# Antibody variants against a replicative helicase loader/inhibitor

The target is a replicative helicase loader/inhibitor from Oscillospiraceae, possibly a single domain of it: MTRQEVKRFMAVIRAAYPSFYKDADPGTLRAATELWAKSLAPLSYADAGRALEVLLRQNPYPPTVADVWKAAQQVRSTLRLRRAPVFRLPEKGDEHGTEERH

The starting binder is an antibody Fv: VH: QVQLVQSGGGVVQPRRSLRLSCAASGFTFSDHDMHWVRQAPGKGLEWVAVIMYNGNNKYYADSVKGRFTVSRDNSKNTLYLQMNSLRAEDTSVYYCARGDFTRGGIPNNPGAMDTWGQGTLVTVSS VL: QPVLTQPPSASGSPGQRVTISCSGSSSSIGIRAVNWYQQLPGTAPKLLIYSNDKRPSGVPDRFSGSKSGTSASLAISGLQSEDEAVYYCAALDLFLTISVVFGGGTKLTVL

Predicted structure:
Amino acid sequence: MTRQEVKRFMAVIRAAYPSFYKDADPGTLRAATELWAKSLAPLSYADAGRALEVLLRQNPYPPTVADVWKAAQQVRSTLRLRRAPVFRLPEKGDEHGTEERH
Amino acid sequence: QVQLVQSGGGVVQPRRSLRLSCAASGFTFSDHDMHWVRQAPGKGLEWVAVIMYNGNNKYYADSVKGRFTVSRDNSKNTLYLQMNSLRAEDTSVYYCARGDFTRGGIPNNPGAMDTWGQGTLVTVSS
Amino acid sequence: QPVLTQPPSASGSPGQRVTISCSGSSSSIGIRAVNWYQQLPGTAPKLLIYSNDKRPSGVPDRFSGSKSGTSASLAISGLQSEDEAVYYCAALDLFLTISVVFGGGTKLTVL
């Protein structure tokens, strides 16, 4: 994922888990996005979206980077039988999104 | 009344094992995440582990990962800590603590530990 | 690994106001709610402040919390002798794994 894709991905997490981000500082959120972007660089936006759909159903706590990778590996195993993603992350901001695998 | 009563501490040799118990009463145990926190003599608080309300997810401090296992039995309202391969630096008072209410969803006050057990001393000594 | 930094000690006279600081990282205080615990000598910790600024039932309103950026603060007004304790800040860290991080603790002495 690109940095902007990670920014959109994390915005979905914040929207799903508002109590965990109470009074969060915007500069702090930007710094966290940079750390996540380094960790999630090899992961496609489409695969991240499918992983997140699974995680949001099961977890009262926001996913960690490790949770995202674990869920993405599980989804890739299931996808050996299918190509298209079920869940689509929102597109936001003043820059174009990255092409996603379907 | 909400209460956490601990048991299972004691003196044990290095590389041995010990199991701590924490019995809950006065609340719906299966609605809450549960934590273990330890305090070495004369030192500050160190978080050890958390287990989700249904037992499905467990997380550990790096200092204990691979050696300690948190578990719960919701039918017995009891939280456990299995401590294997004990070291001298594991000597502490161990507290169990109740995490937030997560009834069917996301906690309102995540990470807050609102009720604590009395503490159980574990001494690892040759 | 995130660290929460507190001054090791603080002091005040009865009736005064004391502030205890807690400094953290972007993966802790900057994003997550800060909780405060009071530990009286020889006892288990007690939740004093949760969600940055909220008091559990039974905690007097002379205790207050705040957060700004990567820093949090506990204020105790109308200081009393029974406030002599160790105070810990804590926050979740959710970056690589889920953990709770405690500050080193601040020993408050009432003069």

Heavy-chain residues carry the prefix H:, light-chain residues L:, and target residues none. Numbering is sequential along each chain and follows no antibody scheme.

The site centers on two stretches of the target. One runs from a helix bearing S19 and F20 through the loop Y21 to D25 and on to T28 and L29. The other is the proline-rich loop around P60, Y61, P62 and T64. In the starting design, CDR-H3 and CDR-L3 meet around F20 and Y61, while CDR-L1 and CDR-L2 line the Y21 to D25 loop.

All structures here are models, and every statement about binding is a prediction calculated from them, with nothing measured. Each variant is compared with the parent, the best design up to that point, and its changes are kept only if it replaces that parent.

## H:N108I

What happens when this CDR-H3 asparagine becomes isoleucine?

Prediction: Binding is weaker. H:N108 only grazes S19, yet with isoleucine the complex can no longer be modeled confidently. So small a contact explains little. The polar asparagine may suit the loop's shape or its exposure to water better than a branched hydrocarbon does.

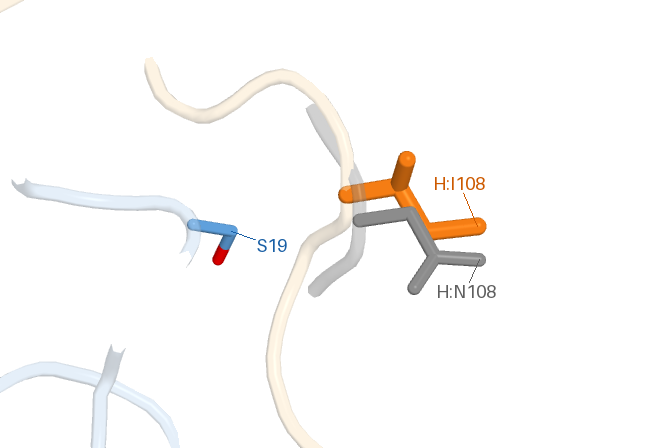
H:N108I near S19, with the old side chain in gray, the new one in orange and the target in blue. Only one of the repeated predictions is pictured each time, with dashes for its possible hydrogen bonds; only those that persist from model to model count as bonds in the text.

## H:P110M

How does methionine fare in place of this CDR-H3 proline?

Prediction: Computed binding goes down sharply. H:P110 rests against S19 and F20, whereas the variant has no dependable pose. Methionine is also nonpolar, but it is long and flexible, so the proline's compactness and its restraint on the backbone probably matter.

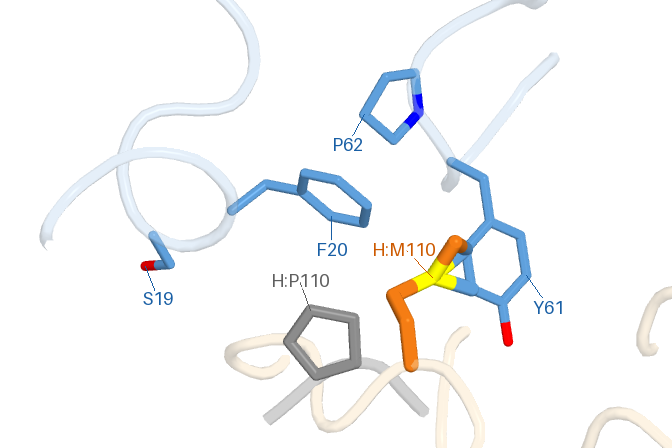
H:P110M beside S19, F20, Y61 and P62.

## L:S26G

What does removing this CDR-L1 side chain do?

Prediction: Affinity is higher, and L:S26G enters the parent. The serine brushes T28 and A31, while the glycine makes no lasting contact with the target. No new interaction accounts for the gain, though glycine's backbone freedom might let the loop settle more comfortably.

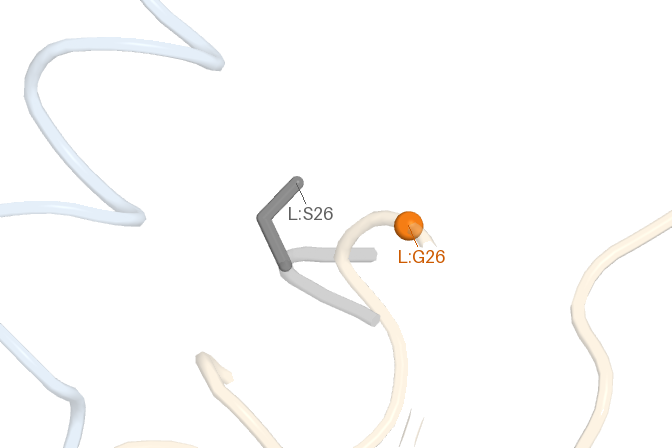
L:S26G, with the old binder superimposed on the new pose and no target residue near enough to draw.

## H:P107L

What follows from putting leucine at this CDR-H3 position?

Prediction: The variant is far inferior by the score. Like the proline, leucine hydrogen-bonds to S19 through its backbone and packs against F20 and P60, and it also reaches Y61. However, neighboring H:I106 loses its hold on Y17 and F20. The proline seems to position the residue next door, a role that extra local packing cannot replace.

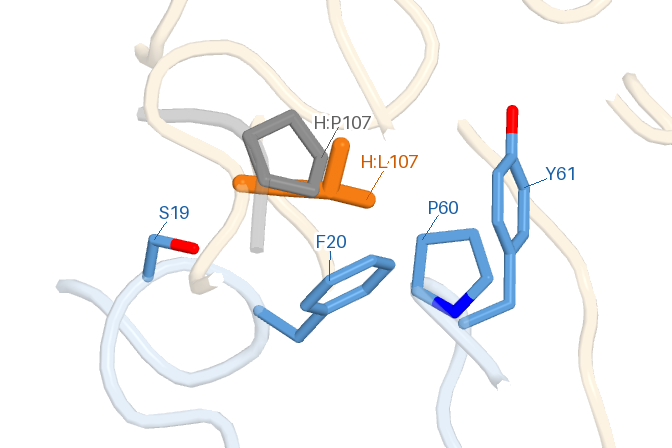
H:P107L among S19, F20, P60 and Y61.

## L:F95I

How does exchanging this CDR-L3 aromatic ring for isoleucine turn out?

Prediction: The calculation disfavors it. L:F95 lies against the helical residue L35, while isoleucine just skims T64. Elsewhere, H:M52 takes over from H:T102 against P60, L:S51 gains a hydrogen bond to K22, and framework residue L:K67 lets go of K22 and D23. The shorter side chain probably cannot span the distance to L35.

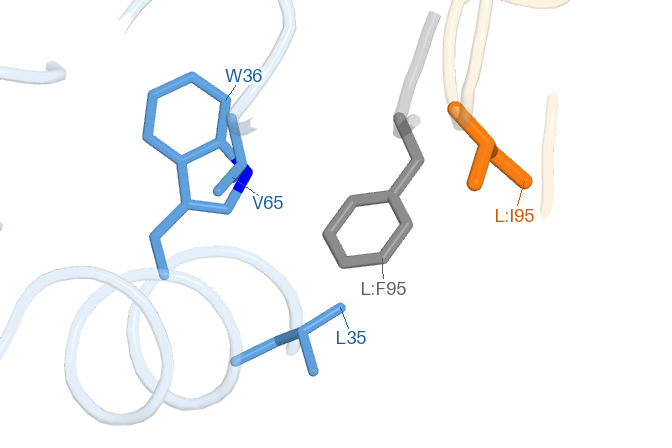
L:F95I with L35, W36 and V65.

## L:G26S + L:A33F + L:L94K

What comes of restoring serine and adding phenylalanine in CDR-L1, together with lysine in CDR-L3?

Prediction: Binding is much weaker. Neither L:G26 nor L:A33 touches the target consistently, but L:L94 nestles against F20 and P62. The variant's placement is uncertain. A charge between those nonpolar rings is a plausible cause, but the phenylalanine adds bulk and the serine undoes an earlier gain, so no single change can be blamed.

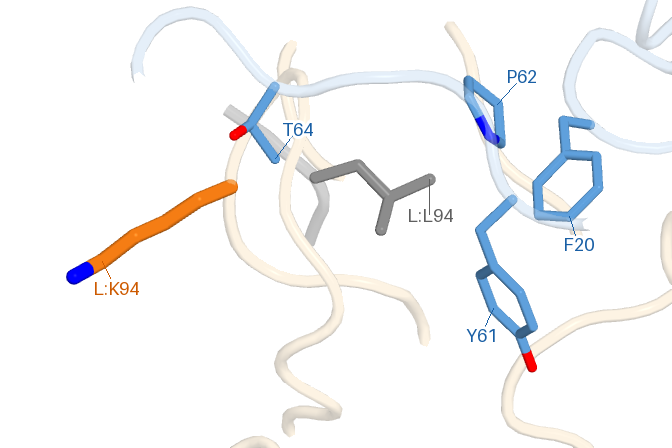
L:L94K near F20, Y61, P62 and T64, with the variant overlaid on the parent's pose.

## H:I106T

What is the effect of a smaller, polar residue at this point in CDR-H3?

Prediction: Affinity is far lower. Isoleucine packs against Y17 and F20, while threonine keeps Y17 but trades F20 for P60. H:M52 also picks up P60, and L:S51 gains a hydrogen bond to K22 as L:K67 loses one. Threonine is branched like isoleucine but offers less nonpolar surface, which likely suits this aromatic patch poorly.

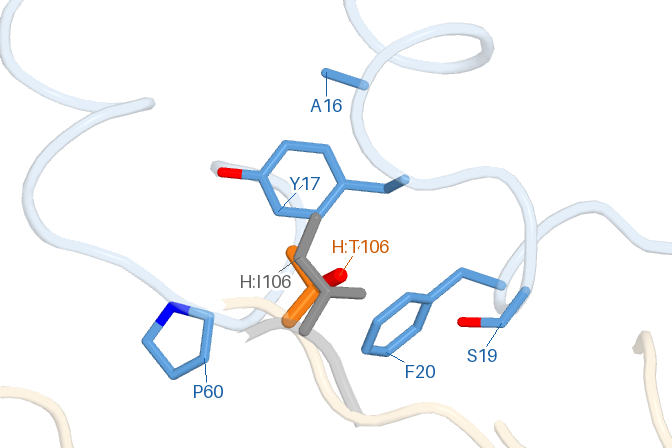
H:I106T alongside Y17, F20 and P60.

## H:N108L + L:N52L + L:I98Q

What if leucines go into CDR-H3 and CDR-L2, and glutamine into CDR-L3?

Prediction: The combination is heavily disfavored, and no reliable pose emerges. In the parent, H:N108 grazes S19, L:N52 hydrogen-bonds to D23 and the K22 backbone, and L:I98 leans on Y61. Leucine's side chain cannot form those hydrogen bonds, and glutamine brings a polar group to a nonpolar contact. Any of the changes could contribute.

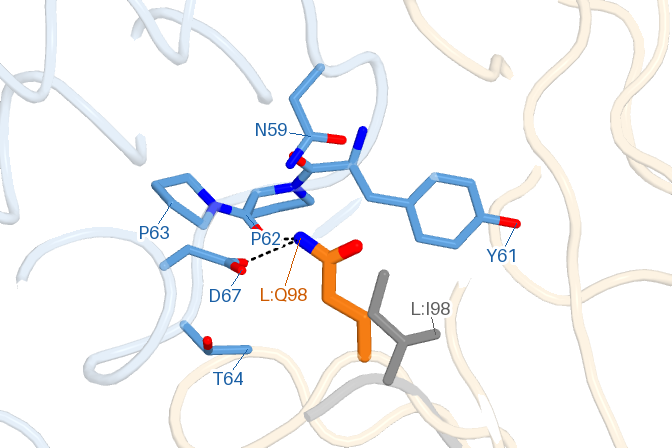
L:I98Q next to the target segment from N59 to T64, with D67 also drawn.

## H:I106L

Does it matter if this CDR-H3 isoleucine becomes its isomer, leucine?

Prediction: Computed binding goes down. Leucine holds on to Y17 but touches P60 instead of F20, just as threonine does. The penalty is smaller than threonine's, consistent with nonpolar bulk helping. Since both substitutes miss F20, isoleucine's particular shape appears to count as well.

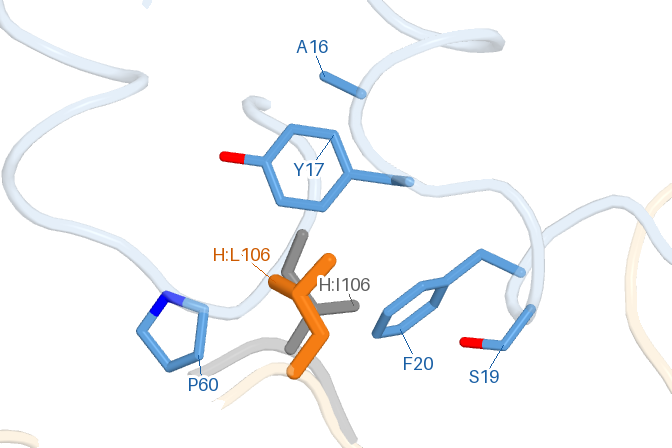
H:I106L with Y17, F20 and P60.

## H:P110I + L:R32K + L:L94K

How do isoleucine in CDR-H3 and lysines in CDR-L1 and CDR-L3 perform together?

Prediction: They are much inferior by the score, leaving the binder's position unresolved. All the replaced residues touch F20 in the parent. H:P110 packs on it and S19, L:L94 packs on it and P62, and L:R32 hydrogen-bonds to its backbone while lying against Y21. Disturbing F20 from several sides may be the problem, though the individual effects cannot be separated.

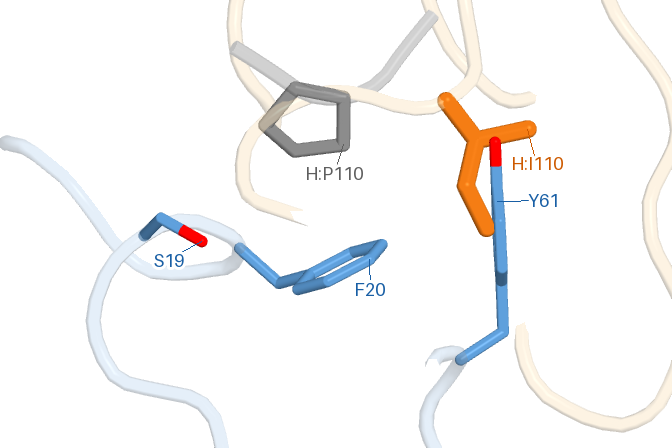
H:P110I near S19, F20 and Y61, with the variant superimposed on the parent's pose.

## L:L94R

What does arginine do at this CDR-L3 position?

Prediction: Binding is far weaker. The leucine sits against F20 and P62, and the arginine variant yields no trustworthy pose. This single change suggests that a long, charged side chain is unwelcome on that nonpolar surface, in keeping with both combinations containing L:L94K.

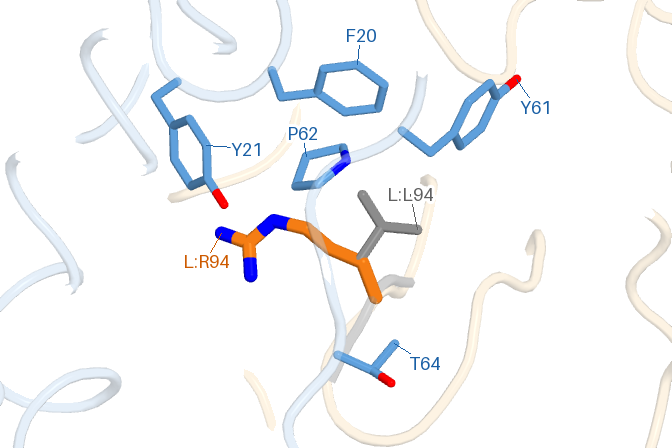
L:L94R amid F20, Y21, Y61, P62 and T64.

## L:L96T

How does threonine compare with leucine here in CDR-L3?

Prediction: The calculation favors threonine, and this variant becomes the parent. The backbone of L:L96 hydrogen-bonds to T64, whereas threonine only brushes that residue, and L:K67 loses its contacts with K22 and D23. These losses do not explain the improvement. The leucine side chain makes no evident packing contact, so a smaller, polar one may be easy to accommodate.

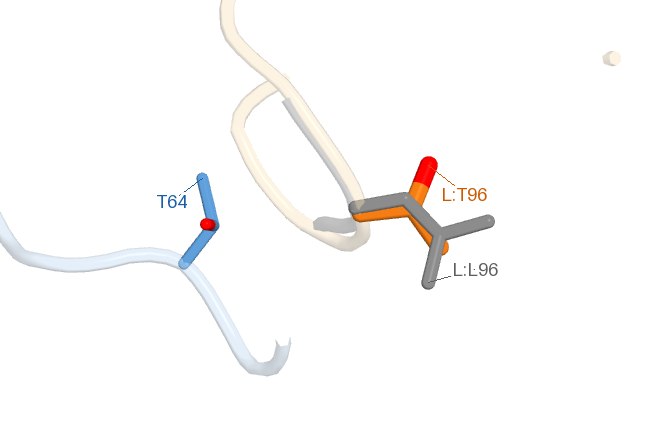
L:L96T beside T64.

## H:M52F + L:T96L + L:I98F

What results from phenylalanines in CDR-H2 and CDR-L3, with leucine restored at L:96?

Prediction: Computed binding goes up, and all three changes pass into the parent. Both phenylalanines pack on Y61, as the methionine and isoleucine did. Where threonine skimmed T64, L:L96 makes backbone hydrogen bonds to T64 and A66. H:D33 and H:D100 gain packing against Y61 and H:Y59 gains a hydrogen bond to D67, although L:R32 no longer lies against Y21.

Aromatic rings may enclose the target's tyrosine more snugly, but no change is isolated here. In particular, this does not show that leucine beats threonine at L:96.

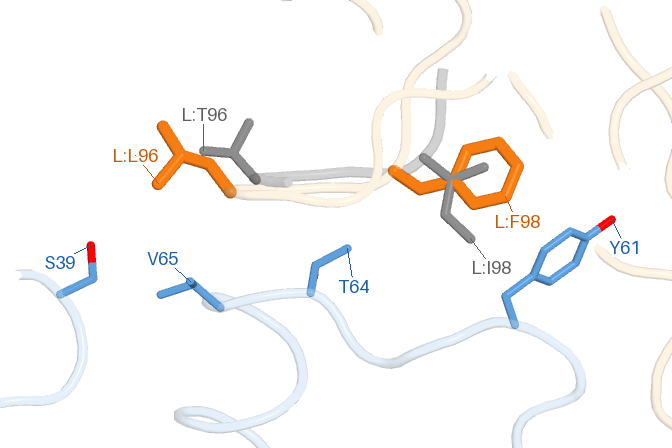
L:T96L + L:I98F with S39, Y61, T64 and V65.

## L:I31P

What happens with proline at this CDR-L1 position?

Prediction: Affinity is much lower. L:I31 fits against Y21, T28 and L29, while the proline variant cannot be placed with confidence. Proline has less reach and restricts the backbone, so it could both spoil that packing and distort the adjacent backbone hydrogen bond between L:G30 and D25.

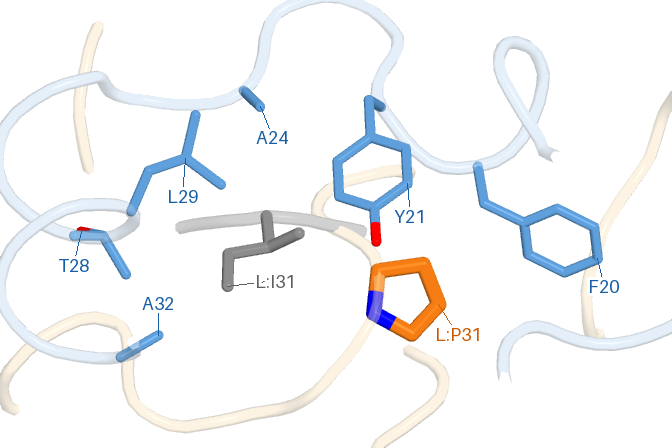
L:I31P near Y21, T28 and L29, with the variant overlaid on the parent's pose.

## H:D100Y + H:P110V + L:D53Y

How does the binder respond to tyrosine and valine in CDR-H3, plus tyrosine in CDR-L2?

Prediction: Binding is much weaker, and the modeled pose is unreliable. In the parent, H:D100 packs on and hydrogen-bonds to Y61, and H:P110 rests on S19 and F20. L:D53 forms a salt bridge with K22, though it also lies near the like-charged D23. Relieving that repulsion apparently does not offset the rest, but the share of each change is unknown.

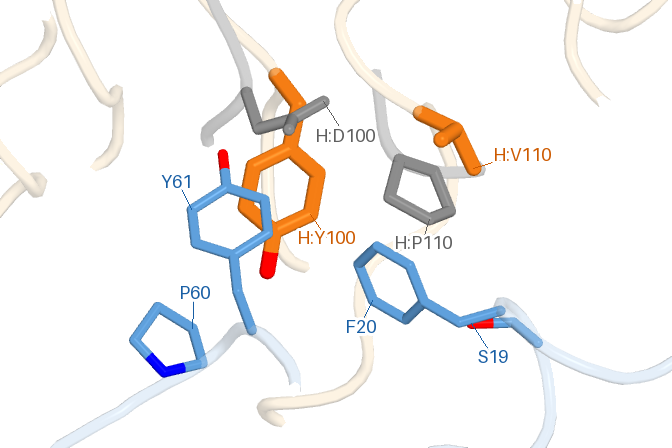
H:P110V + H:D100Y around S19, F20, P60 and Y61.

## H:D100F

What does phenylalanine bring in place of this CDR-H3 aspartate?

Prediction: Computed binding goes down steeply. The aspartate hydrogen-bonds to Y61 and packs against it, while phenylalanine keeps no steady contact with the target. H:F52 gains P60, but H:I106 loses it, and L:L94 loses T64. This position likely needs a small hydrogen-bond acceptor, which would also fit the result for the combination containing H:D100Y.

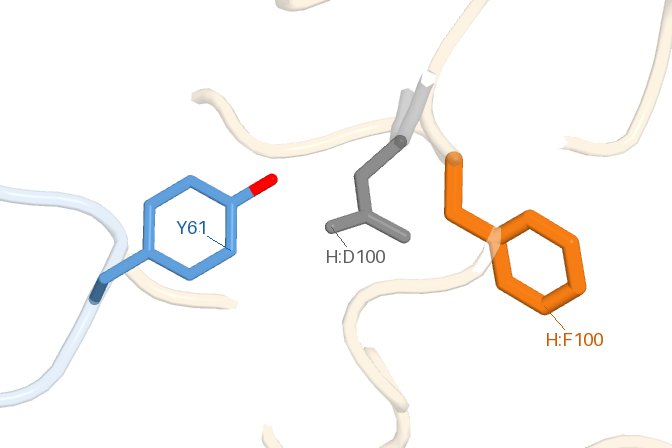
H:D100F with Y61.

## The resulting design

The best design overall carries H:M52F + L:S26G + L:I98F: VH: QVQLVQSGGGVVQPRRSLRLSCAASGFTFSDHDMHWVRQAPGKGLEWVAVIFYNGNNKYYADSVKGRFTVSRDNSKNTLYLQMNSLRAEDTSVYYCARGDFTRGGIPNNPGAMDTWGQGTLVTVSS VL: QPVLTQPPSASGSPGQRVTISCSGSGSSIGIRAVNWYQQLPGTAPKLLIYSNDKRPSGVPDRFSGSKSGTSASLAISGLQSEDEAVYYCAALDLFLTFSVVFGGGTKLTVL

Its predicted binding is far stronger than that of the starting design, and its interface is modeled with confidence.

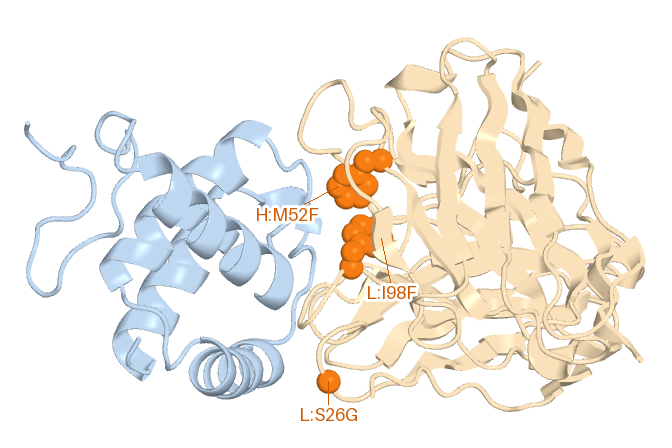
The whole final complex, with the target in pale blue, the binder in pale orange and side chains that differ from the start as orange spheres.

## What does this target want from a binder?

The predictions favor nonpolar side chains of the right shape around F20: isoleucine at H:106, prolines at H:107 and H:110, and leucine at L:94. Around Y61 they favor a mixed environment, with hydrogen bonds from H:D33 and H:D100 and packing from H:F52 and L:F98, although those phenylalanines are tested only together and alongside L:T96L.

Farther out, the calculation prefers L:I31 against Y21, T28 and L29, and an aromatic L:F95 reaching L35. The best design also keeps polar partners for the charged loop, L:N52 for D23 and L:D53 for K22, neither of which is tested alone. Glycine is favored over serine at L:26, and L:96 accepts leucine or threonine.

The changes to avoid, by these predictions, are a positive charge at L:94, replacement of either CDR-H3 proline, proline at L:31, an aromatic ring at H:100 and a branched hydrocarbon at H:108. Even a conservative swap is disfavored when it gives up contact with F20.